Q: The target is a UPF0033 domain-containing protein from Colwelliaceae: MQKILEYDARLDKCPQVLVNTKLLLKQLNCGEQLTLLLSDPGSKQDIPRLLNKLSISFTQKSIAAHAIEIVIIKE
The starting binder is a nanobody: QVQLQESGGGLVQAGGSLRLSCTYSGQISSINSMGWFRQAPGKERETVATINFRSGSTQYADAVKGRFTISRDNAKDTVYLEMNSLKPEDTAVYYCASRWKLGYGIIEYNWGQGTQVTVSS

Predicted structure:
């Protein structure tokens, strides 16, 4: 059974996006996924920076002119 | 958490029919909707059909409209996909999934293990 959490943060701004992402990462078990949808310029900078600082692998792709998708699979 | 178990996949000739079943258990009062999704080799997973648990409304991919029917049996905690007039292009692994809106833009999906459907010509 595979749990996937999706956080559509395209209408949210930091620090709310950052706080919520940290809480959701804590809820994930090994092999589970968090998908983030981001539009806020601050979030698009801060979220990858956080993940790199925590040594958490992720993928990133554009899904619209000003929105990105980040996919994290908990190791 | 919601647990899902699929069944009913198999090999069938084109024009034939199959019924897939997805039994759900656990925190089932939290489910907003359920659906069937499919993934053929080398392709992205796509939505086949969904059913909203509160309204009962259904949605279907264009490729399956008129041939597939999603339904729910509350007494058995089961969602079905009735597949008629099957075509070789319907061959895929079919997944059952539940969707729970936690609020604040957060959605939890739970996925079954998948069941293979193979349609021969």
């Amino acid at each position: 059974m595979q749990k996937i959490l999706e956080y559509d943060a395209r209408l949210d701004k930091c620090p709310q996006v950052l706080v919520n992402t940290k809480l959701l990462l804590k809820q994930l078990n090994c092999g589970e996924q968090l998908t983030l949808l981001l539009s806020d310029p601050g979030s698009k900078q801060d979220i990858p920076r956080l993940l790199n600082k925590l040594s958490i692998s992720f993928t990133q792709k554009s899904i619209a002119a000003h929105a990105i998708e980040i996919v994290i699979i908990k190791e | 958490q919601v647990q899902l178990q699929e069944s009913g996949g198999g090999l069938v000739q084109a024009g034939g029919s199959l019924r897939l079943s997805c039994t759900y258990s656990g925190q089932i009062s939290s489910i907003n909707s359920m659906g069937w999704f499919r993934q053929a080799p080398g392709k992205e997973r796509e939505t086949v059909a969904t059913i909203n648990f509160r309204s009962g409304s259904t949605q279907y991919a264009d490729a399956v409209k008129g041939r597939f029917t999603i339904s729910r049996d509350n007494a058995k905690d089961t969602v079905y996909l009735e597949m008629n007039s099957l075509k070789p292009e319907d061959t895929a692994v079919y997944y059952c999934a539940s969707r729970w809106k936690l609020g604040y833009g957060i959605i939890e999906y739970n996925w079954g293990q998948g069941t293979q459907v193979t349609v021969s010509s």
How does it sit?

A: Its CDR3 loop lies along a target strand, as if extending a sheet. Binder Gly105, Ile107, Tyr109 and framework Trp111 make backbone hydrogen bonds with target Asp8, Glu6, Ile4 and Gln2, respectively. Numbering is sequential along each chain, with no antibody scheme. All structures and outcomes here are computed, with nothing measured in a lab.

Q: The first mutant combines Ile106→Gly, Ile107→Asp and Tyr109→Glu. Ile106 rests against target Tyr7 and Leu24, while the other two pair with the strand. Is it a predicted upgrade or downgrade?

A: A downgrade, with no reliable placement on the target. Losing a hydrophobic side chain and adding acids near target Glu6 could both hurt, but the swaps can't be judged separately.

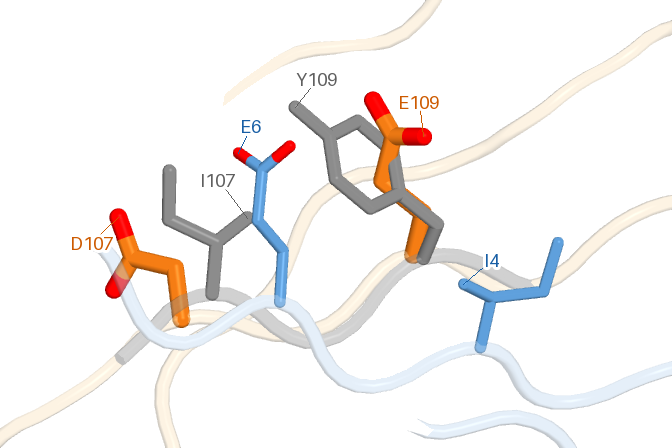
Ile107→Asp and Tyr109→Glu overlaid on the earlier pose near target Ile4 and Glu6, with old side chains gray, new ones orange and target residues blue. These views use one predicted model apiece and draw its polar contacts as dashes; a bond that most other predictions lack is treated as absent in the text.

Q: Ile28, in the binder's CDR1, has no lasting target contact. Does Ile28→Val reduce predicted affinity?

A: No, it seems steady. Valine also stays clear of the target, which probably explains the indifference. The swap isn't kept.

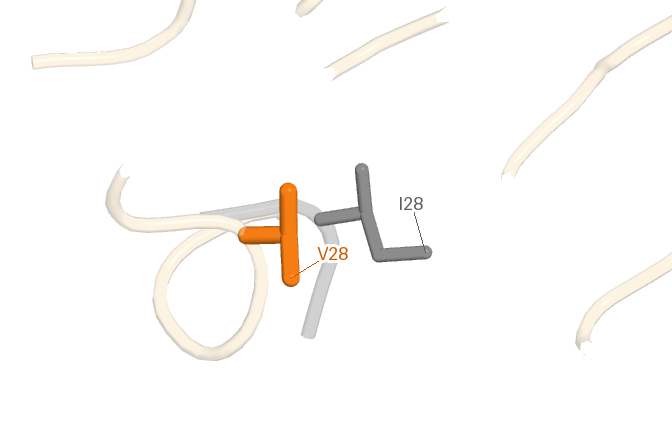
Ile28→Val, with no target residue close enough to draw.

Q: Take Gly105→Asn, Ile106→Val and Tyr109→Asn, at positions meeting target Asp8, Tyr7 and Leu24, and Ile4 and Glu6, respectively. Is the binder expected to be weaker?

A: Yes, weaker, and its pose is uncertain. Smaller side chains at 106 and 109 may cover the target less well.

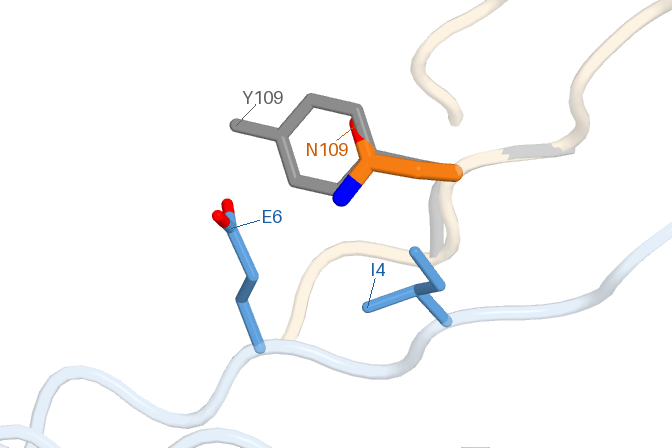
Tyr109→Asn beside target Ile4 and Glu6.

Q: I wonder whether Gly105→Phe, Tyr109→Trp and Asn110→Gln weaken modelled binding. The first two positions pair with the strand, and Asn110 grazes target Gln2 and Lys3.

A: They do, and no dependable pose emerges. A bulky ring might crowd the area around target Asp8, though any of the swaps could be responsible.

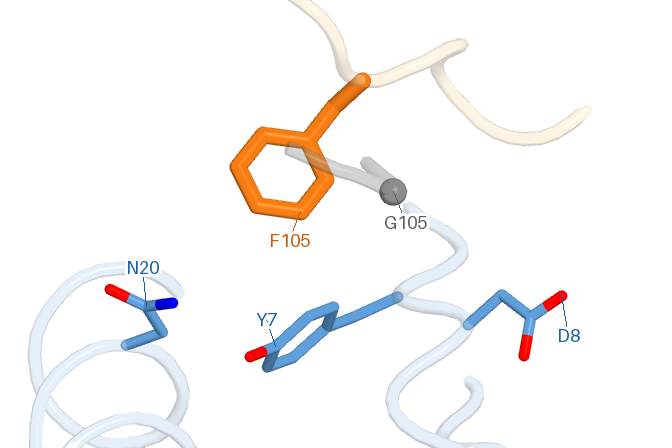
Gly105→Phe overlaid on the earlier pose near target Tyr7, Asp8 and Asn20.

Q: Is Tyr109→Trp alone bad news for predicted binding? The tyrosine pairs with target Ile4 and leans on Glu6.

A: Neither good nor bad. Tryptophan keeps the backbone bond and hydrogen-bonds to target Glu6, while binder Gln3 meets target Met1. Either ring apparently suits the position, and the starting design stays.

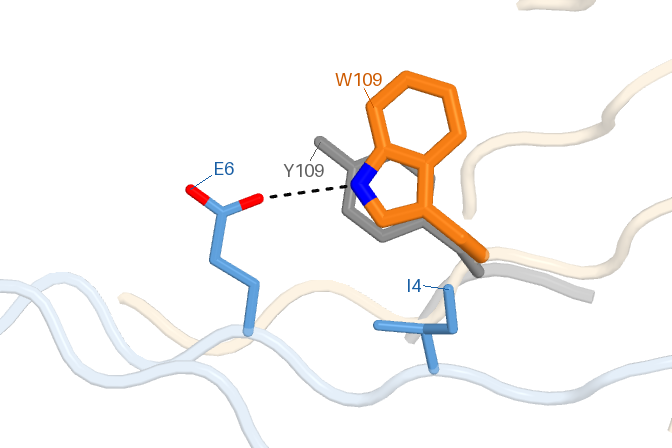
Tyr109→Trp beside target Ile4 and Glu6.

Q: Next are Ile106→Lys, Ile107→Tyr and Glu108→Ser. The isoleucines meet target Tyr7, Leu24 and Glu6, and Glu108 lies against target Lys3 and Leu5. Upgrade or downgrade?

A: A predicted downgrade, with no trustworthy pose. Putting a charge at the hydrophobic contact of 106 and shortening 108 are both plausible causes.

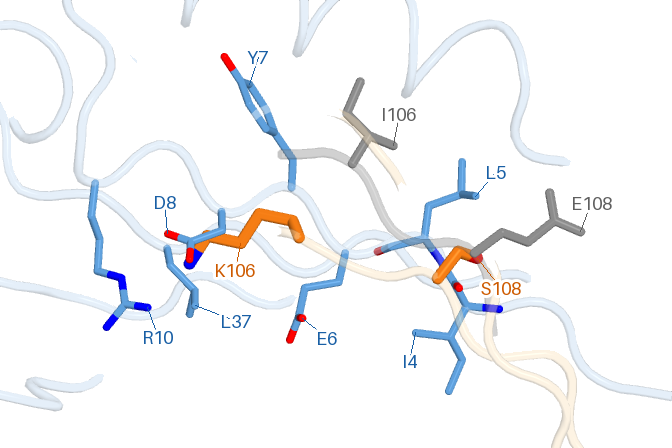
Ile106→Lys and Glu108→Ser overlaid on the earlier pose near target Leu5, Glu6 and Tyr7.

Q: Does Asn110→Val, replacing that light touch on target Gln2 and Lys3, reduce computed affinity?

A: Yes, it seems to fall, and the placement becomes doubtful. Asparagine's sparse contacts don't explain why.

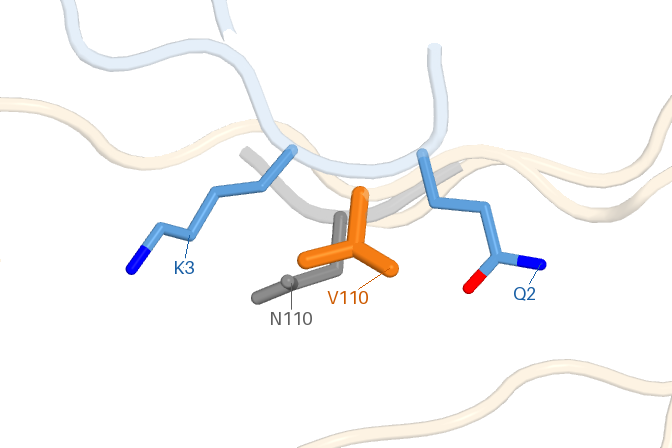
Asn110→Val beside target Gln2 and Lys3.

Q: Does Glu108→Ala, shortening the side chain against target Lys3 and Leu5, make a weaker binder?

A: Yes, weaker in the prediction, with no settled pose. Alanine probably lacks both the reach to cover those residues and a charge to complement the lysine.

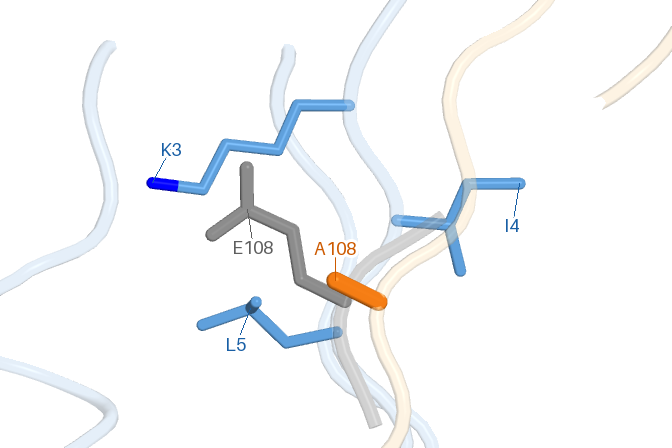
Glu108→Ala beside target Lys3, Ile4 and Leu5.

Q: Leu102, in CDR3, has no consistent target contact. Could you tell me whether Leu102→Trp weakens binding?

A: It is predicted to strengthen it. Tryptophan settles against target Leu5 on the strand and Leu24 and Gln27 on a helix. Its broad ring likely covers a largely hydrophobic patch that leucine can't span. This becomes the best design so far.

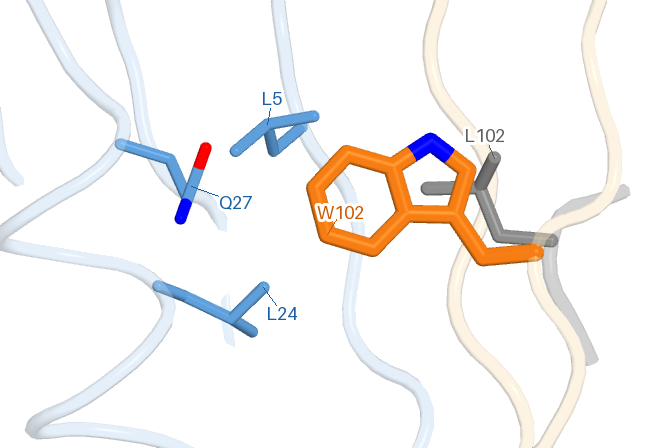
Leu102→Trp beside target Leu5, Leu24 and Gln27.

Q: On that design, are Gly103→Ala, Tyr109→Trp and Asn110→Val bad news? Gly103 holds no target contact, Tyr109 pairs with target Ile4, and Asn110 brushes target Gln2 and Lys3.

A: No, good news for predicted binding, and all three carry forward. Trp109 adds a hydrogen bond to target Glu6, Val110 meets target Met1, and binder Glu108 forms a salt bridge with target Lys3. Ala103 stays off the target. Alone on the starting design, Trp109 is neutral and Val110 unfavorable, so their surroundings seem to matter, and no one swap earns the credit.

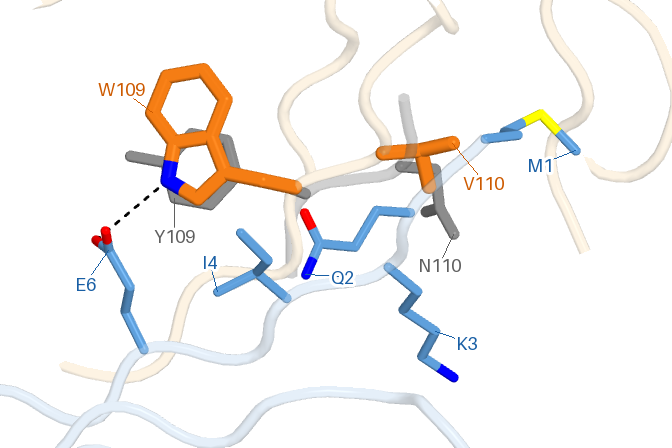
Tyr109→Trp and Asn110→Val beside target Met1, Lys3, Ile4 and Glu6.

Q: Glu108 now has that salt bridge and still lies against target Leu5. Is Glu108→Leu an upgrade or a downgrade?

A: A large predicted downgrade, leaving the pose uncertain. Leucine might suit target Leu5, but it can't pair with the charge on target Lys3, which is the likely cost.

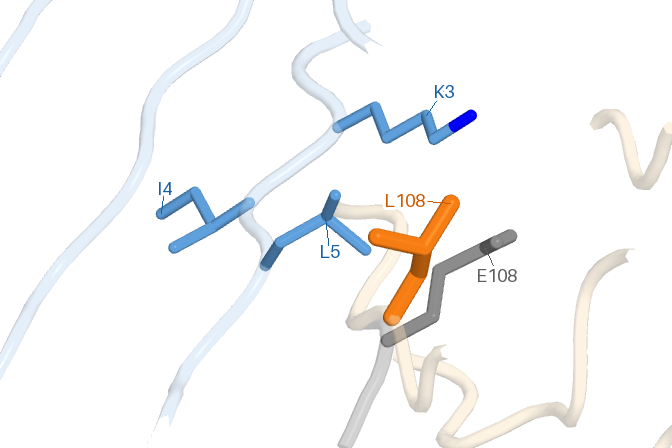
Glu108→Leu overlaid on the earlier pose near target Lys3, Ile4 and Leu5.

Q: Binder Tyr104 only skims target Leu11. Does Tyr104→Met reduce affinity?

A: No, predicted affinity holds. Methionine makes no persistent contact, suggesting that the tyrosine's touch matters little. The swap isn't adopted.

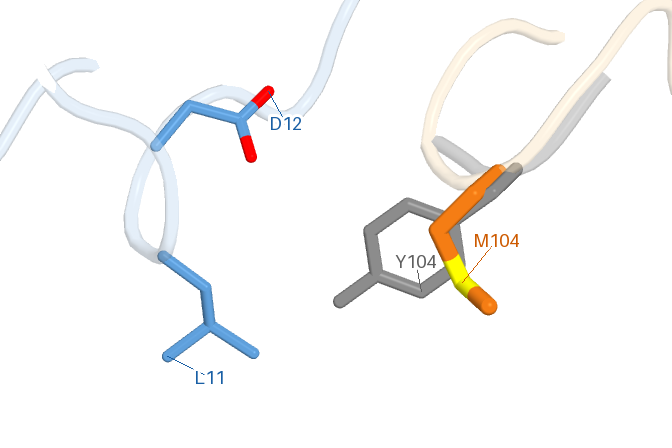
Tyr104→Met near target Leu11 and Asp12.

Q: Do Trp100→Arg, Lys101→Glu and Gly105→Asn make a weaker binder? The first two have no regular target contact, and Gly105 bonds to the backbone of target Asp8.

A: No, a stronger one in the prediction, now the best design so far. Asn105 keeps that bond, rests against target Tyr7 and Asp8, and adds hydrogen bonds to the backbone of Asp8 and to target Asp12. Its small, neutral amide plausibly suits this acidic spot, although it also appears in an earlier losing combination. Arg100 and Glu101 stay off the target but could contribute indirectly.

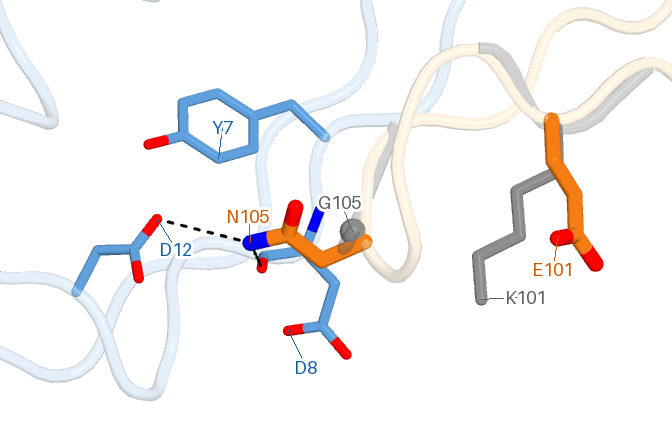
Gly105→Asn and Lys101→Glu, with target Tyr7, Asp8 and Asp12.

Q: I wonder whether Trp102→Phe, Asn105→Asp and Ile106→Trp weaken binding. Trp102 and Ile106 share target Leu24, and Asn105 bonds to target Asp8 and Asp12.

A: Yes, predicted binding is much weaker, with no convincing pose. Aspartate may repel the target's acids, and resizing both hydrophobic residues may spoil their fit.

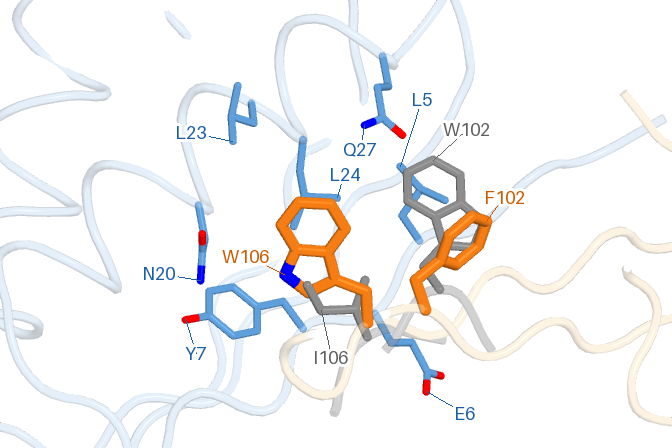
Ile106→Trp and Trp102→Phe near target Leu5, Tyr7, Leu24 and Gln27.

Q: Are Trp102→Leu, Trp109→Tyr and Val110→Asn bad news? They restore starting residues at positions touching the target's Leu5 and helix, Ile4 and Glu6, and Met1, respectively.

A: Yes, very bad news for modelled binding. Leu102 only grazes target Leu5, Tyr109 lacks the hydrogen bond to target Glu6, and Asn110 gives up target Met1. Binder Glu108 also loses its salt bridge. The backbone bond at 109 survives, so side chains appear to supply much of the advantage.

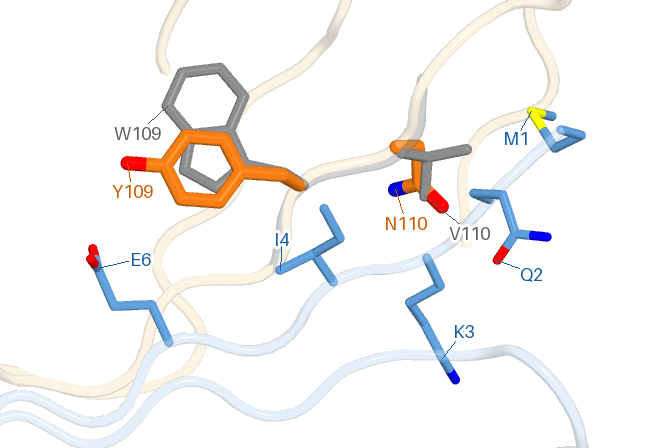
Trp109→Tyr and Val110→Asn beside target Met1, Lys3, Ile4 and Glu6.

Q: Is Glu108→Tyr, again at the contact with target Lys3 and Leu5, an upgrade or a downgrade?

A: A steep predicted downgrade. Tyrosine touches both residues, and binder Gln1 and Val110 now reach target Lys3, but the salt bridge is gone and binder Trp109 no longer leans on target Glu6. Extra touching apparently can't replace the charge pair.

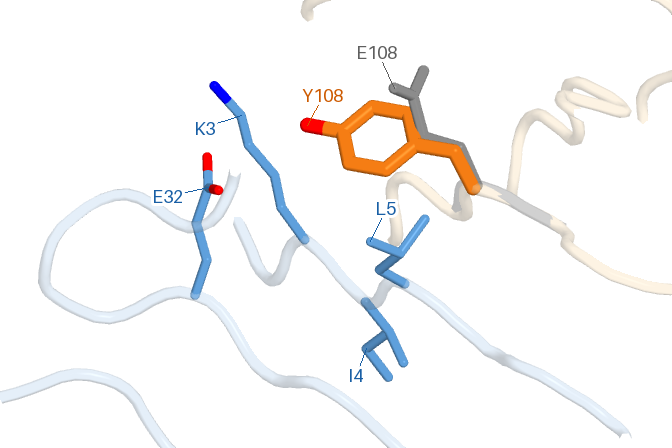
Glu108→Tyr near target Lys3, Leu5 and Glu32.

Q: Do Glu108→Phe, Trp109→Phe and Val110→Arg reduce affinity? The old residues engage target Lys3, Glu6 and Met1, respectively.

A: Yes, computed affinity drops sharply, and the placement is unreliable. The phenylalanines can form neither the salt bridge nor the side-chain hydrogen bond, and arginine may add repulsion near target Lys3.

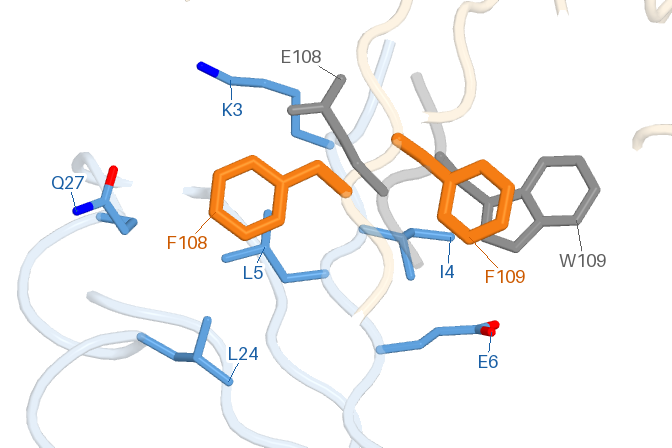
Trp109→Phe and Glu108→Phe near target Lys3, Leu5 and Glu6.

Q: Binder Ile107 pairs with target Glu6 through its backbone. Does Ile107→Asn make a weaker binder?

A: Yes, far weaker in the prediction, with no secure pose. Asparagine could make the same backbone bond, so contacts alone don't explain it. Isoleucine's branched side chain favors a strand shape, which may keep CDR3 aligned.

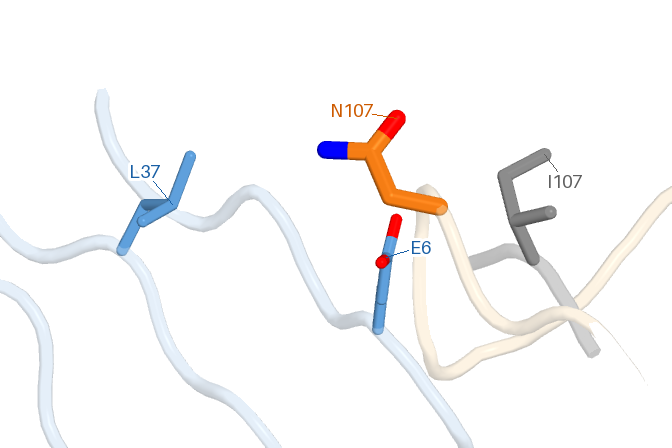
Ile107→Asn overlaid on the earlier pose near target Glu6 and Leu37.

Q: Could you tell me whether Asn105→Glu, Ile106→Glu and Ile107→Trp weaken binding? These positions meet target Asp8 and Asp12, Tyr7 and Leu24, and Glu6, respectively.

A: They are predicted to weaken it greatly, and the pose is unresolved. One new acid faces other acids and the second faces a hydrophobic patch, so either could clash, and losing Ile107 may add to the damage.

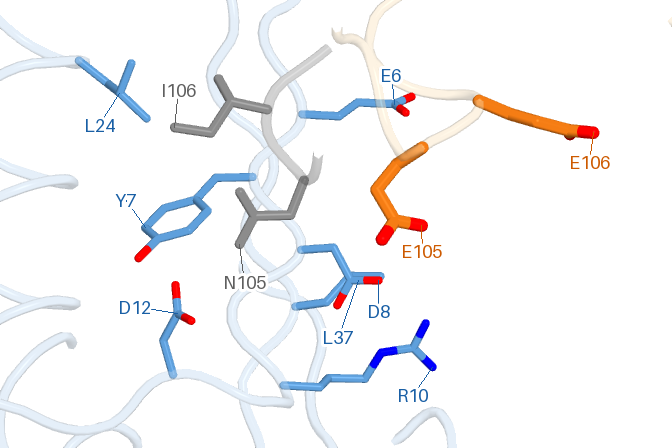
Asn105→Glu and Ile106→Glu overlaid on the earlier pose near target Tyr7, Asp8, Asp12 and Leu24.

Q: Which design is best overall?

A: The one carrying Trp100→Arg, Lys101→Glu, Leu102→Trp, Gly103→Ala, Gly105→Asn, Tyr109→Trp and Asn110→Val. It is predicted to bind far better than the start, with a confidently modelled interface.
Its sequence is: QVQLQESGGGLVQAGGSLRLSCTYSGQISSINSMGWFRQAPGKERETVATINFRSGSTQYADAVKGRFTISRDNAKDTVYLEMNSLKPEDTAVYYCASRREWAYNIIEWVWGQGTQVTVSS

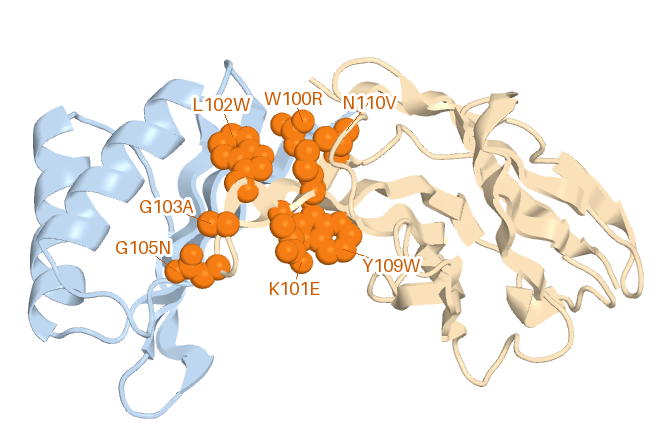
The final complex, with the target pale blue, the binder pale orange and side chains that differ from the start as orange spheres.

Q: What does this target want from a binder?

A: The predictions favor backbone pairing with the target's first strand through binder positions 105, 107, 109 and 111, with isoleucine kept at 107. They favor hydrophobic cover from Trp102 over target Leu5, Leu24 and Gln27, and from Ile106 over target Tyr7 and Leu24. Position 108 wants glutamate opposite target Lys3. The best combination also has a neutral hydrogen-bonding residue at 105 near target Asp8 and Asp12, tryptophan at 109 by target Glu6, and valine at 110 by target Met1, though these gain only alongside other swaps.

The predictions argue against uncharged replacements at 108 and asparagine at 107. Less certainly, because the evidence comes from combined swaps, they disfavor acids at 105 to 107 and shrinking or charging 106.